Mutating a nanobody against the UPF0102 protein A3H36_05235

The target was the UPF0102 protein A3H36_05235, from the Terrabacteria group: MPHDRRLFGDAGERAAEHELVRRGMRVLARNARTRYGEIDLICHDGRGFVFVEVKTRRASSFVSALEAVDGLKLTRLTHLAEAWLALHGSRSANWRLAVLALTVSGGRATAELLDVEG

The starting binder was a 118-residue nanobody: QVQLQESGGGLVQAGGSLRLSCAASGTTFSLYHMGWYRQAPGKERELVAGISTGGITIYADSVKSRFTISRDNAKNTVYLQMNSLKPEDTAVYYCAAGRRGSGEISYWGQGTQVTVSS

Predicted starting complex, target first:
């Protein structure tokens, strides 16, 4: 399945990109597809590639963030990252997975970038 | 009732290490995602790290590569190994638990103080 339907649509996607750029990342691809599915954003932080899933929610917690990246999703995203890097001549490059958790509460939005390790 | 008891906090010099423990009682520990939050004076409580029932981990960007969360289901205990500590890591550290599938934190510990001197 593609990533979660974006709760904010285009505005949420732009907010996610803006936040990643603010954190010093360069966005390389959006809604990237491989035979293993899609990932929301592929970035580079100067040290390596960052494969990012964007999760928008009304209330944030570490519990909901972990449940967004269950074991089956983690396996799929790992294969996706490896396939993408191989296709782009970067098989040996450093890379990691992350979840960008966008939380909207009381008309305010906050963002947390969470590195995922499996 | 689930109870969470943190231990291992204290005073440490910058560059040093500490290992926090959180023992859980009154629950089937293996059904719970476990996490660590921290709160510095005058600041909001923030996520540090989380570990799922299946061992998937997430980390705040500010602590990645320096902190390691782990769990021992046989001892009903979650750990936070904190290396390369900085004065900015000074805070009260709280253990948190949420049942698999709930999306929410259900239980908090009382907190343990970590103070990192320069």
């Amino acid at each position: 399945m593609p990533h979660d339907r974006r709760l904010f649509g285009d505005a949420g996607e732009r907010a996610a990109e803006h936040e990643l750029v603010r954190r010093g990342m360069r966005v390389l691809a959006r809604n990237a597809r491989t035979r293993y599915g899609e990932i929301d954003l592929i970035c580079h932080d100067g040290r390596g590639f960052v494969f990012v899933e964007v999760k928008t929610r009304r209330a944030s917690s570490f519990v909901s963030a972990l449940e967004a990246v269950d074991g089956l999703k983690l396996t799929r995203l790992t294969h996706l990252a490896e396939a993408w890097l191989a296709l782009h001549g970067s098989r040996s490059a450093n890379w990691r997975l992350a979840v960008l958790a966008l939380t909207v509460s009381g008309g305010r939005a906050t963002a947390e970038l969470l590195d995922v390790e499996g | 009732q689930v109870q969470l008891q943190e231990s291992g906090g204290g005073l440490v010099q910058a560059g040093g290490s500490l290992r926090l423990s959180c023992a859980a009682s009154g629950t089937t520990f293996s059904l719970y995602h476990m996490g660590w939050y921290r709160q510095a004076p005058g600041k909001e409580r923030e996520l540090v790290a989380g570990i799922s029932t299946g061992g998937i981990t997430i980390y705040a960007d500010s602590v990645k590569s320096r902190f390691t969360i782990s769990r021992d289901n046989a001892k009903n205990t979650v750990y936070l190994q904190m290396n390369s500590l900085k004065p900015e890591d000074t805070a009260v550290y709280y253990c948190a638990a949420g049942r698999r599938g709930s999306g929410e934190i259900s239980y908090w510990g009382q907190g343990t103080q970590v103070t990192v001197s320069s």

The site combined a partly helical stretch of the target, from S61 to L74, with a strand near its C-terminus. The binder's framework and CDR loops gathered around target F62 and L66, CDR2 formed backbone hydrogen bonds with target D115 and E117, and CDR3 reached target S61 and E67. Numbering is sequential along each chain and follows no antibody scheme.

All structures and outcomes here are computed predictions, untested by experiment. Each mutant was built on and compared with the parent sequence, meaning the best design up to that point.

Predicted binding after M34L+G50R+I56K deteriorated sharply. In the parent, binder M34 and G50 grazed target F62, while binder I56 rested against target D70 and L74. The mutant could not be placed reliably on the target. Two long, charged side chains may have suited this largely hydrophobic surface poorly, but their effects were not separated.

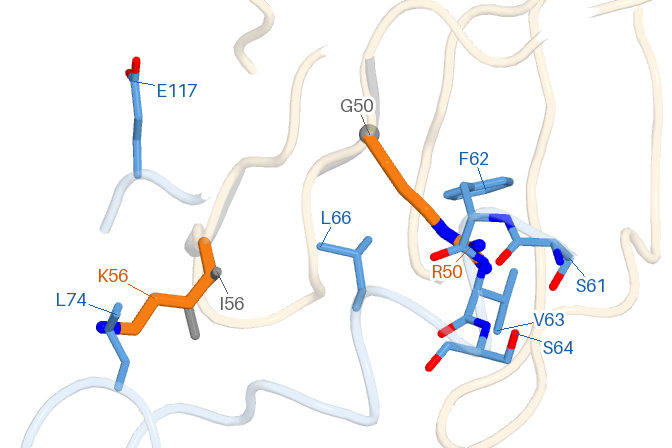
I56K and G50R laid onto the parent's pose near target F62, L66 and L74, with old side chains gray, new ones orange and target residues blue. The close-ups each come from a single predicted structure, whose polar contacts are dashed; some don't hold up in repeat predictions, and the text doesn't count them.

Engineered into the parent sequence, G35P+G50V loosened modelled binding. Both binder glycines had lain at the edge of target F62, and no dependable complex emerged without them. Valine may have crowded the interface, or proline may have strained the binder's backbone.

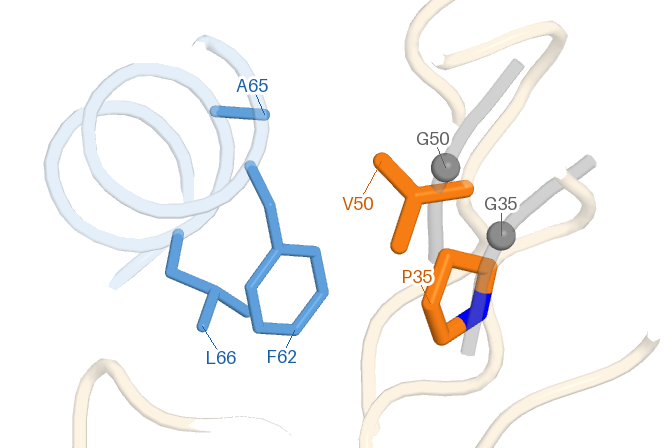
G50V and G35P beside target F62, A65 and L66.

The prediction for I58T+A97M was a setback. Binder I58, in CDR2, had nestled among target F62, L66, L114 and V116, whereas A97 in CDR3 made little contact. Polar threonine plausibly fitted that greasy patch less well, though the mutant's placement was too uncertain to tell.

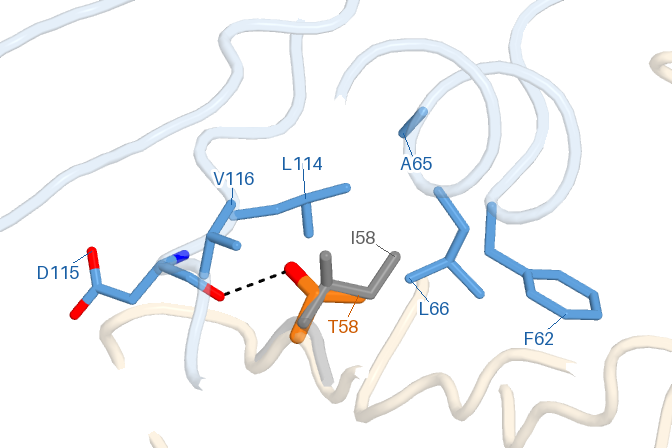
I58T among target F62, L66, L114 and V116.

Introduced into the binder, S102G+E104S left predicted affinity about the same, and the parent was kept. Both CDR3 positions only skimmed the target before and after. A backbone hydrogen bond from binder G103 to target E67 disappeared at no apparent net cost.

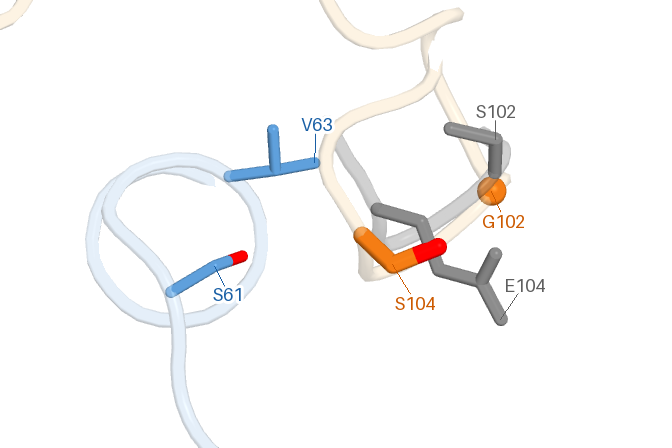
E104S and S102G near target S61 and V63.

After I58V+G98P+E104S, computed binding deteriorated, and no reliable pose was found. Binder G98 and E104 had only brushed the target, unlike the well-packed I58. Since E104S had just been tolerated in another pairing, suspicion fell on the shorter valine or on proline reshaping CDR3.

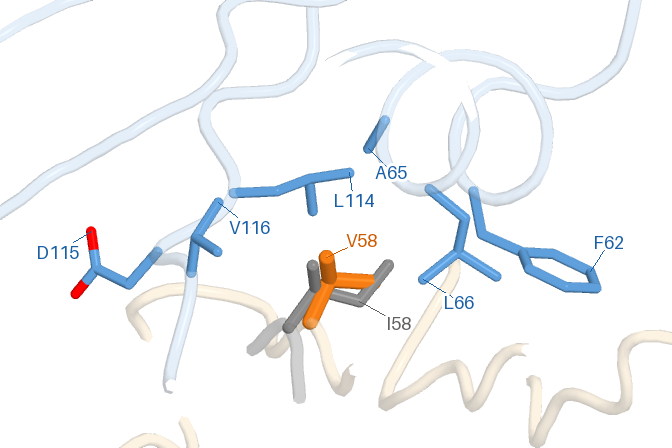
I58V facing target F62, L66, L114 and V116.

Built into the parent, S52N+T57K+I58V tightened predicted binding, and this CDR2 mutant became the parent sequence. Binder N52 still leaned on target L66. K57 kept the backbone pairing with target E117 but lost threonine's additional hydrogen bond, and V58 retained packing only with target L66. Elsewhere, the backbone of binder S102 gained a hydrogen bond to target E67. These contacts did not readily explain the gain, but valine was evidently acceptable at position 58, making G98P the likelier problem in the previous mutant.

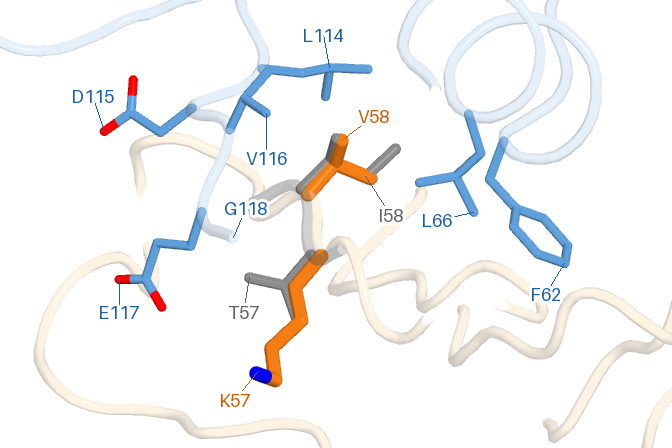
I58V and T57K near target L66, V116 and E117.

For G50S+G101R+S102P, the computed result was a setback. Binder S50 pressed against target F62 and L66, but positions 101 and 102 lost their backbone hydrogen bonds to target E67, and binder H33 let go of it too. Proline has no backbone NH to offer a carboxylate, which may have helped unseat the loop. New contacts between binder D61 and target L113 did not compensate.

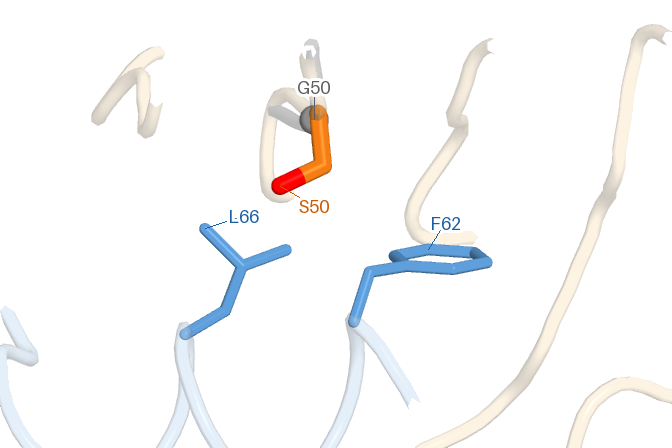
G50S next to target F62 and L66.

With Y59F+G101A+E104Q, expected affinity was conserved, and the parent stayed. Binder F59 preserved the backbone bond to target D115 and the packing against E117, suggesting that the tyrosine hydroxyl was dispensable. Binder A101 still bonded to target E67 through its backbone and Q104 remained peripheral, although H33 lost its hydrogen bond to that glutamate.

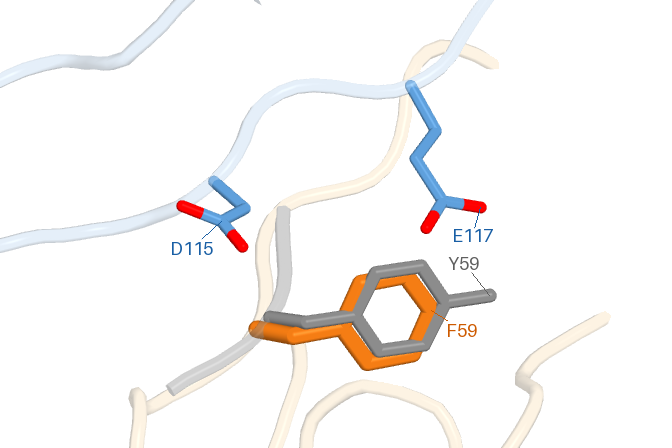
Y59F alongside target D115 and E117.

Modelled binding after H33R+I56W+Y59W weakened. In CDR1, R33 traded target V63 and E67 for L66. Binder W56 lay against target G71, L74 and G118, and W59 added packing on target D115. Meanwhile, binder G101 and S102 lost their bonds to target E67, so the bulkier residues may have won their contacts at the expense of CDR3.

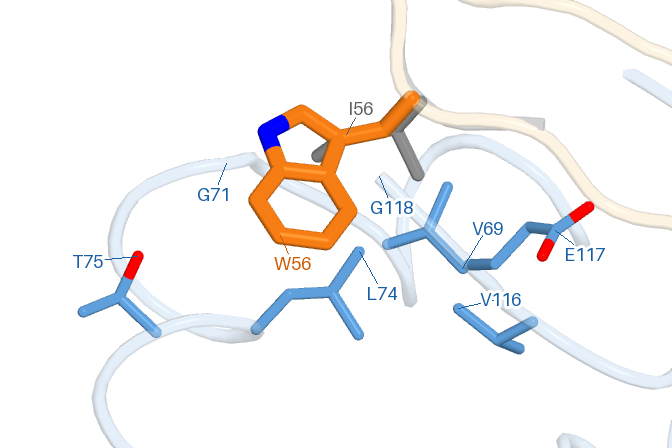
I56W near target G71, L74 and G118.

Placed in the parent sequence, I56R+Y59L+G98T greatly loosened predicted binding and left no trustworthy pose. Binder I56 had packed against target D70 and L74, and Y59 against target E117, while G98 made only glancing contact. Again a positive charge at position 56 accompanied a large loss, though again with other mutations present.

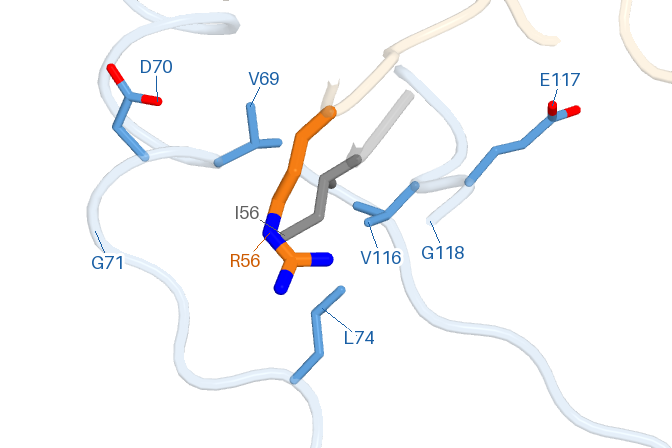
I56R near target D70, L74 and E117.

N52F+G55N+Y59N was a predicted setback. Within CDR2, F52 maintained contact with target L66, while N55 lost a faint touch on target G118. Binder N59 held its backbone bond to target D115 but no longer packed against E117, hinting that an aromatic ring contributed something here. Binder I105 also slipped off target S61.

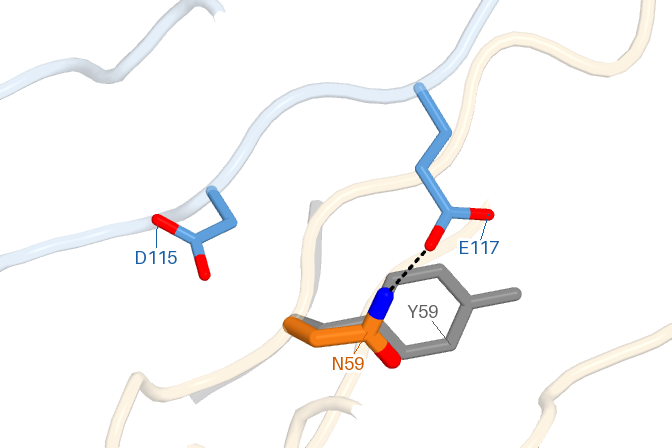
Y59N beside target D115 and E117.

Introducing G50S+G101R+G103Y compromised computed affinity. Binder S50 again met target F62 and L66, and this time R101 kept its backbone bond to target E67. Binder Y103 gained packing on target S64, but both it and S102 lost their bonds to E67. Both mutants carrying G50S+G101R had thus fared worse with a reduced hold on that target glutamate, though neither isolated a cause.

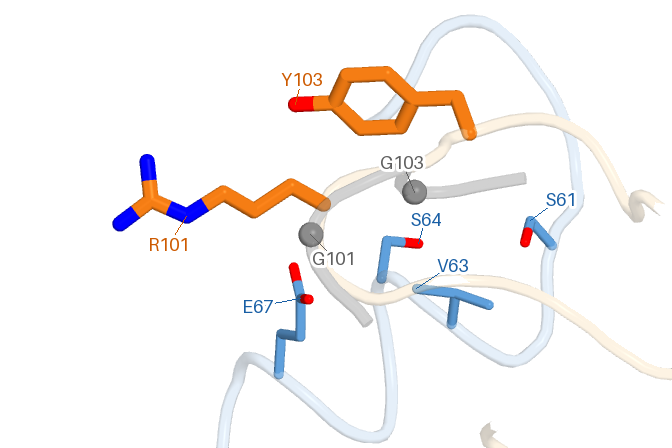
G103Y and G101R near target S61, S64 and E67.

Predicted binding after N52S+V58Y deteriorated. Binder Y58 hydrogen-bonded to the backbone of target L66 and V69 and reached target V99, L114 and V116. However, binder S52 drew back from target L66, K64 stopped packing on target D115, and S102 lost its bond to target E67. Accommodating the large ring may have cost more than its contacts returned.

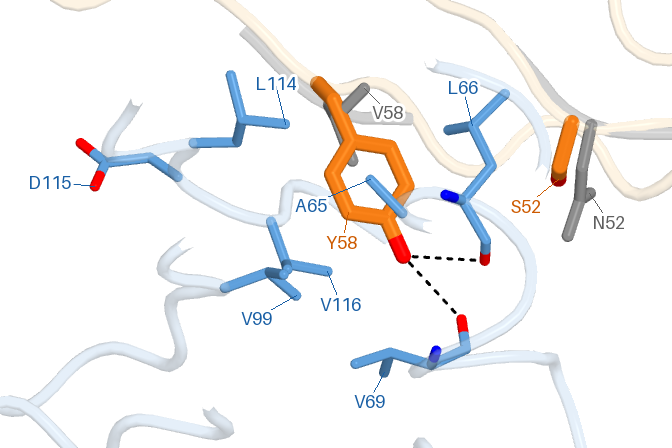
V58Y and N52S with target L66, V69, L114 and V116.

Added to the parent, M34W+A96L preserved modelled binding and was not carried forward. Binder W34 only grazed the target, and L96 sat against target F62 as alanine had. Binder N52 gained hydrogen bonds to the target backbone while Y37, S102 and G103 each lost a bond to the target, perhaps an even trade.

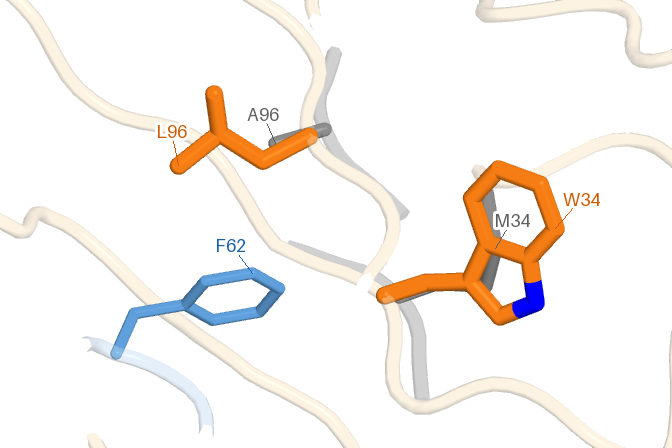
A96L and M34W around target F62.

The prediction for H33N+R100P was an improvement, making this the new parent sequence. Binder H33 had contacted target V63 and hydrogen-bonded to E67, whereas the smaller N33 settled against target F62 and L66. Binder P100, like the arginine before it, hardly touched target E67, and G103 lost its bond to that residue. A closer fit at position 33 or a stiffer CDR3 could have accounted for the gain.

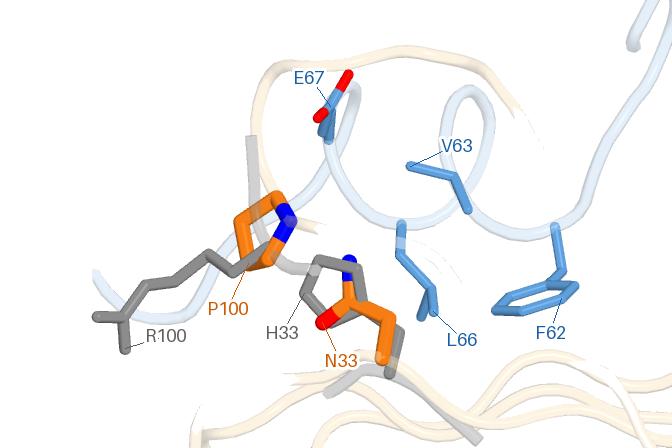
H33N and R100P near target F62, V63, L66 and E67.

Introduced into this binder, G55L+G98F severely compromised predicted affinity. L55 remained at the margin, by target E117 and G118. In CDR3, F98 packed against target V63 and L66, while binder N33 lost its contact with L66. The ring may have displaced N33, although that alone hardly explained so large a drop.

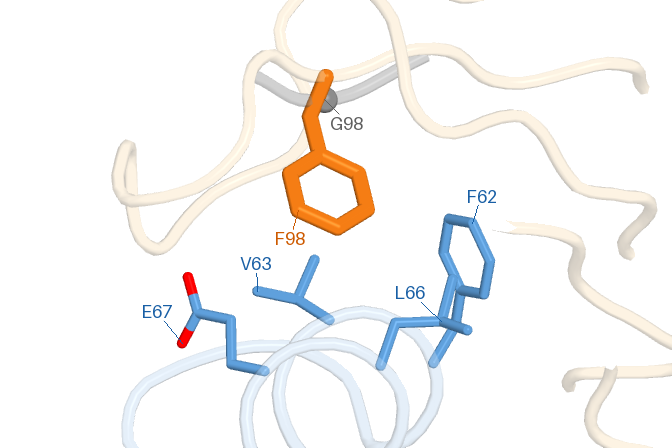
G98F near target F62, V63, L66 and E67.

The best design overall carried H33N+S52N+T57K+I58V+R100P. It was predicted to bind far better than the starting nanobody, with moderate confidence in the modelled interface.

Its sequence was: QVQLQESGGGLVQAGGSLRLSCAASGTTFSLYNMGWYRQAPGKERELVAGINTGGIKVYADSVKSRFTISRDNAKNTVYLQMNSLKPEDTAVYYCAAGRPGSGEISYWGQGTQVTVSS

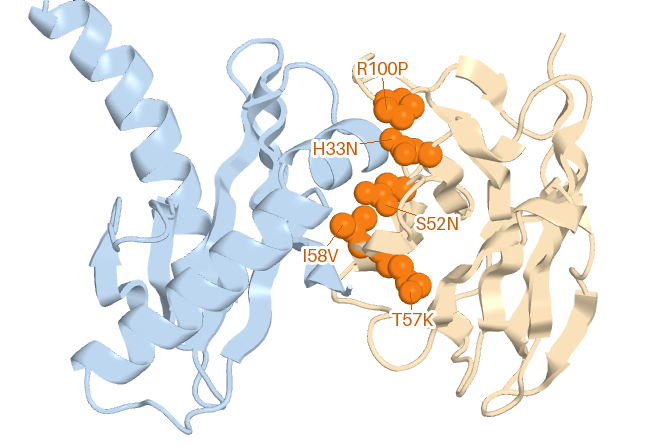
The whole final complex, with the target pale blue, the binder pale orange and side chains that differ from the start as orange spheres.

The predictions favored a binder that covered target F62 and L66 without crowding them. Binder Y37, L47, A96 and I105 supplied a largely hydrophobic surround for F62, while compact N33, N52 and V58 met L66. Hydrophobic I56 lay against target D70 and L74. Along the target strand, binder K57 and Y59 paired through their backbones with E117 and D115, and an aromatic ring of moderate size seemed to suit position 59. In CDR3, small residues at 101 and 103 offered their backbones to target E67 and S61.

The predictions disfavored mutants that replaced binder G50 or G98, put a positive charge or tryptophan at 56, or placed threonine or tyrosine at 58. Proline depended on position, accompanying a gain at 100 but losses at 35, 98 and 102. Because every mutant combined mutations, these preferences remained inferences. Overall, compact side chains and preserved backbone hydrogen bonds looked a better route to predicted affinity than extra contacts made by adding bulk.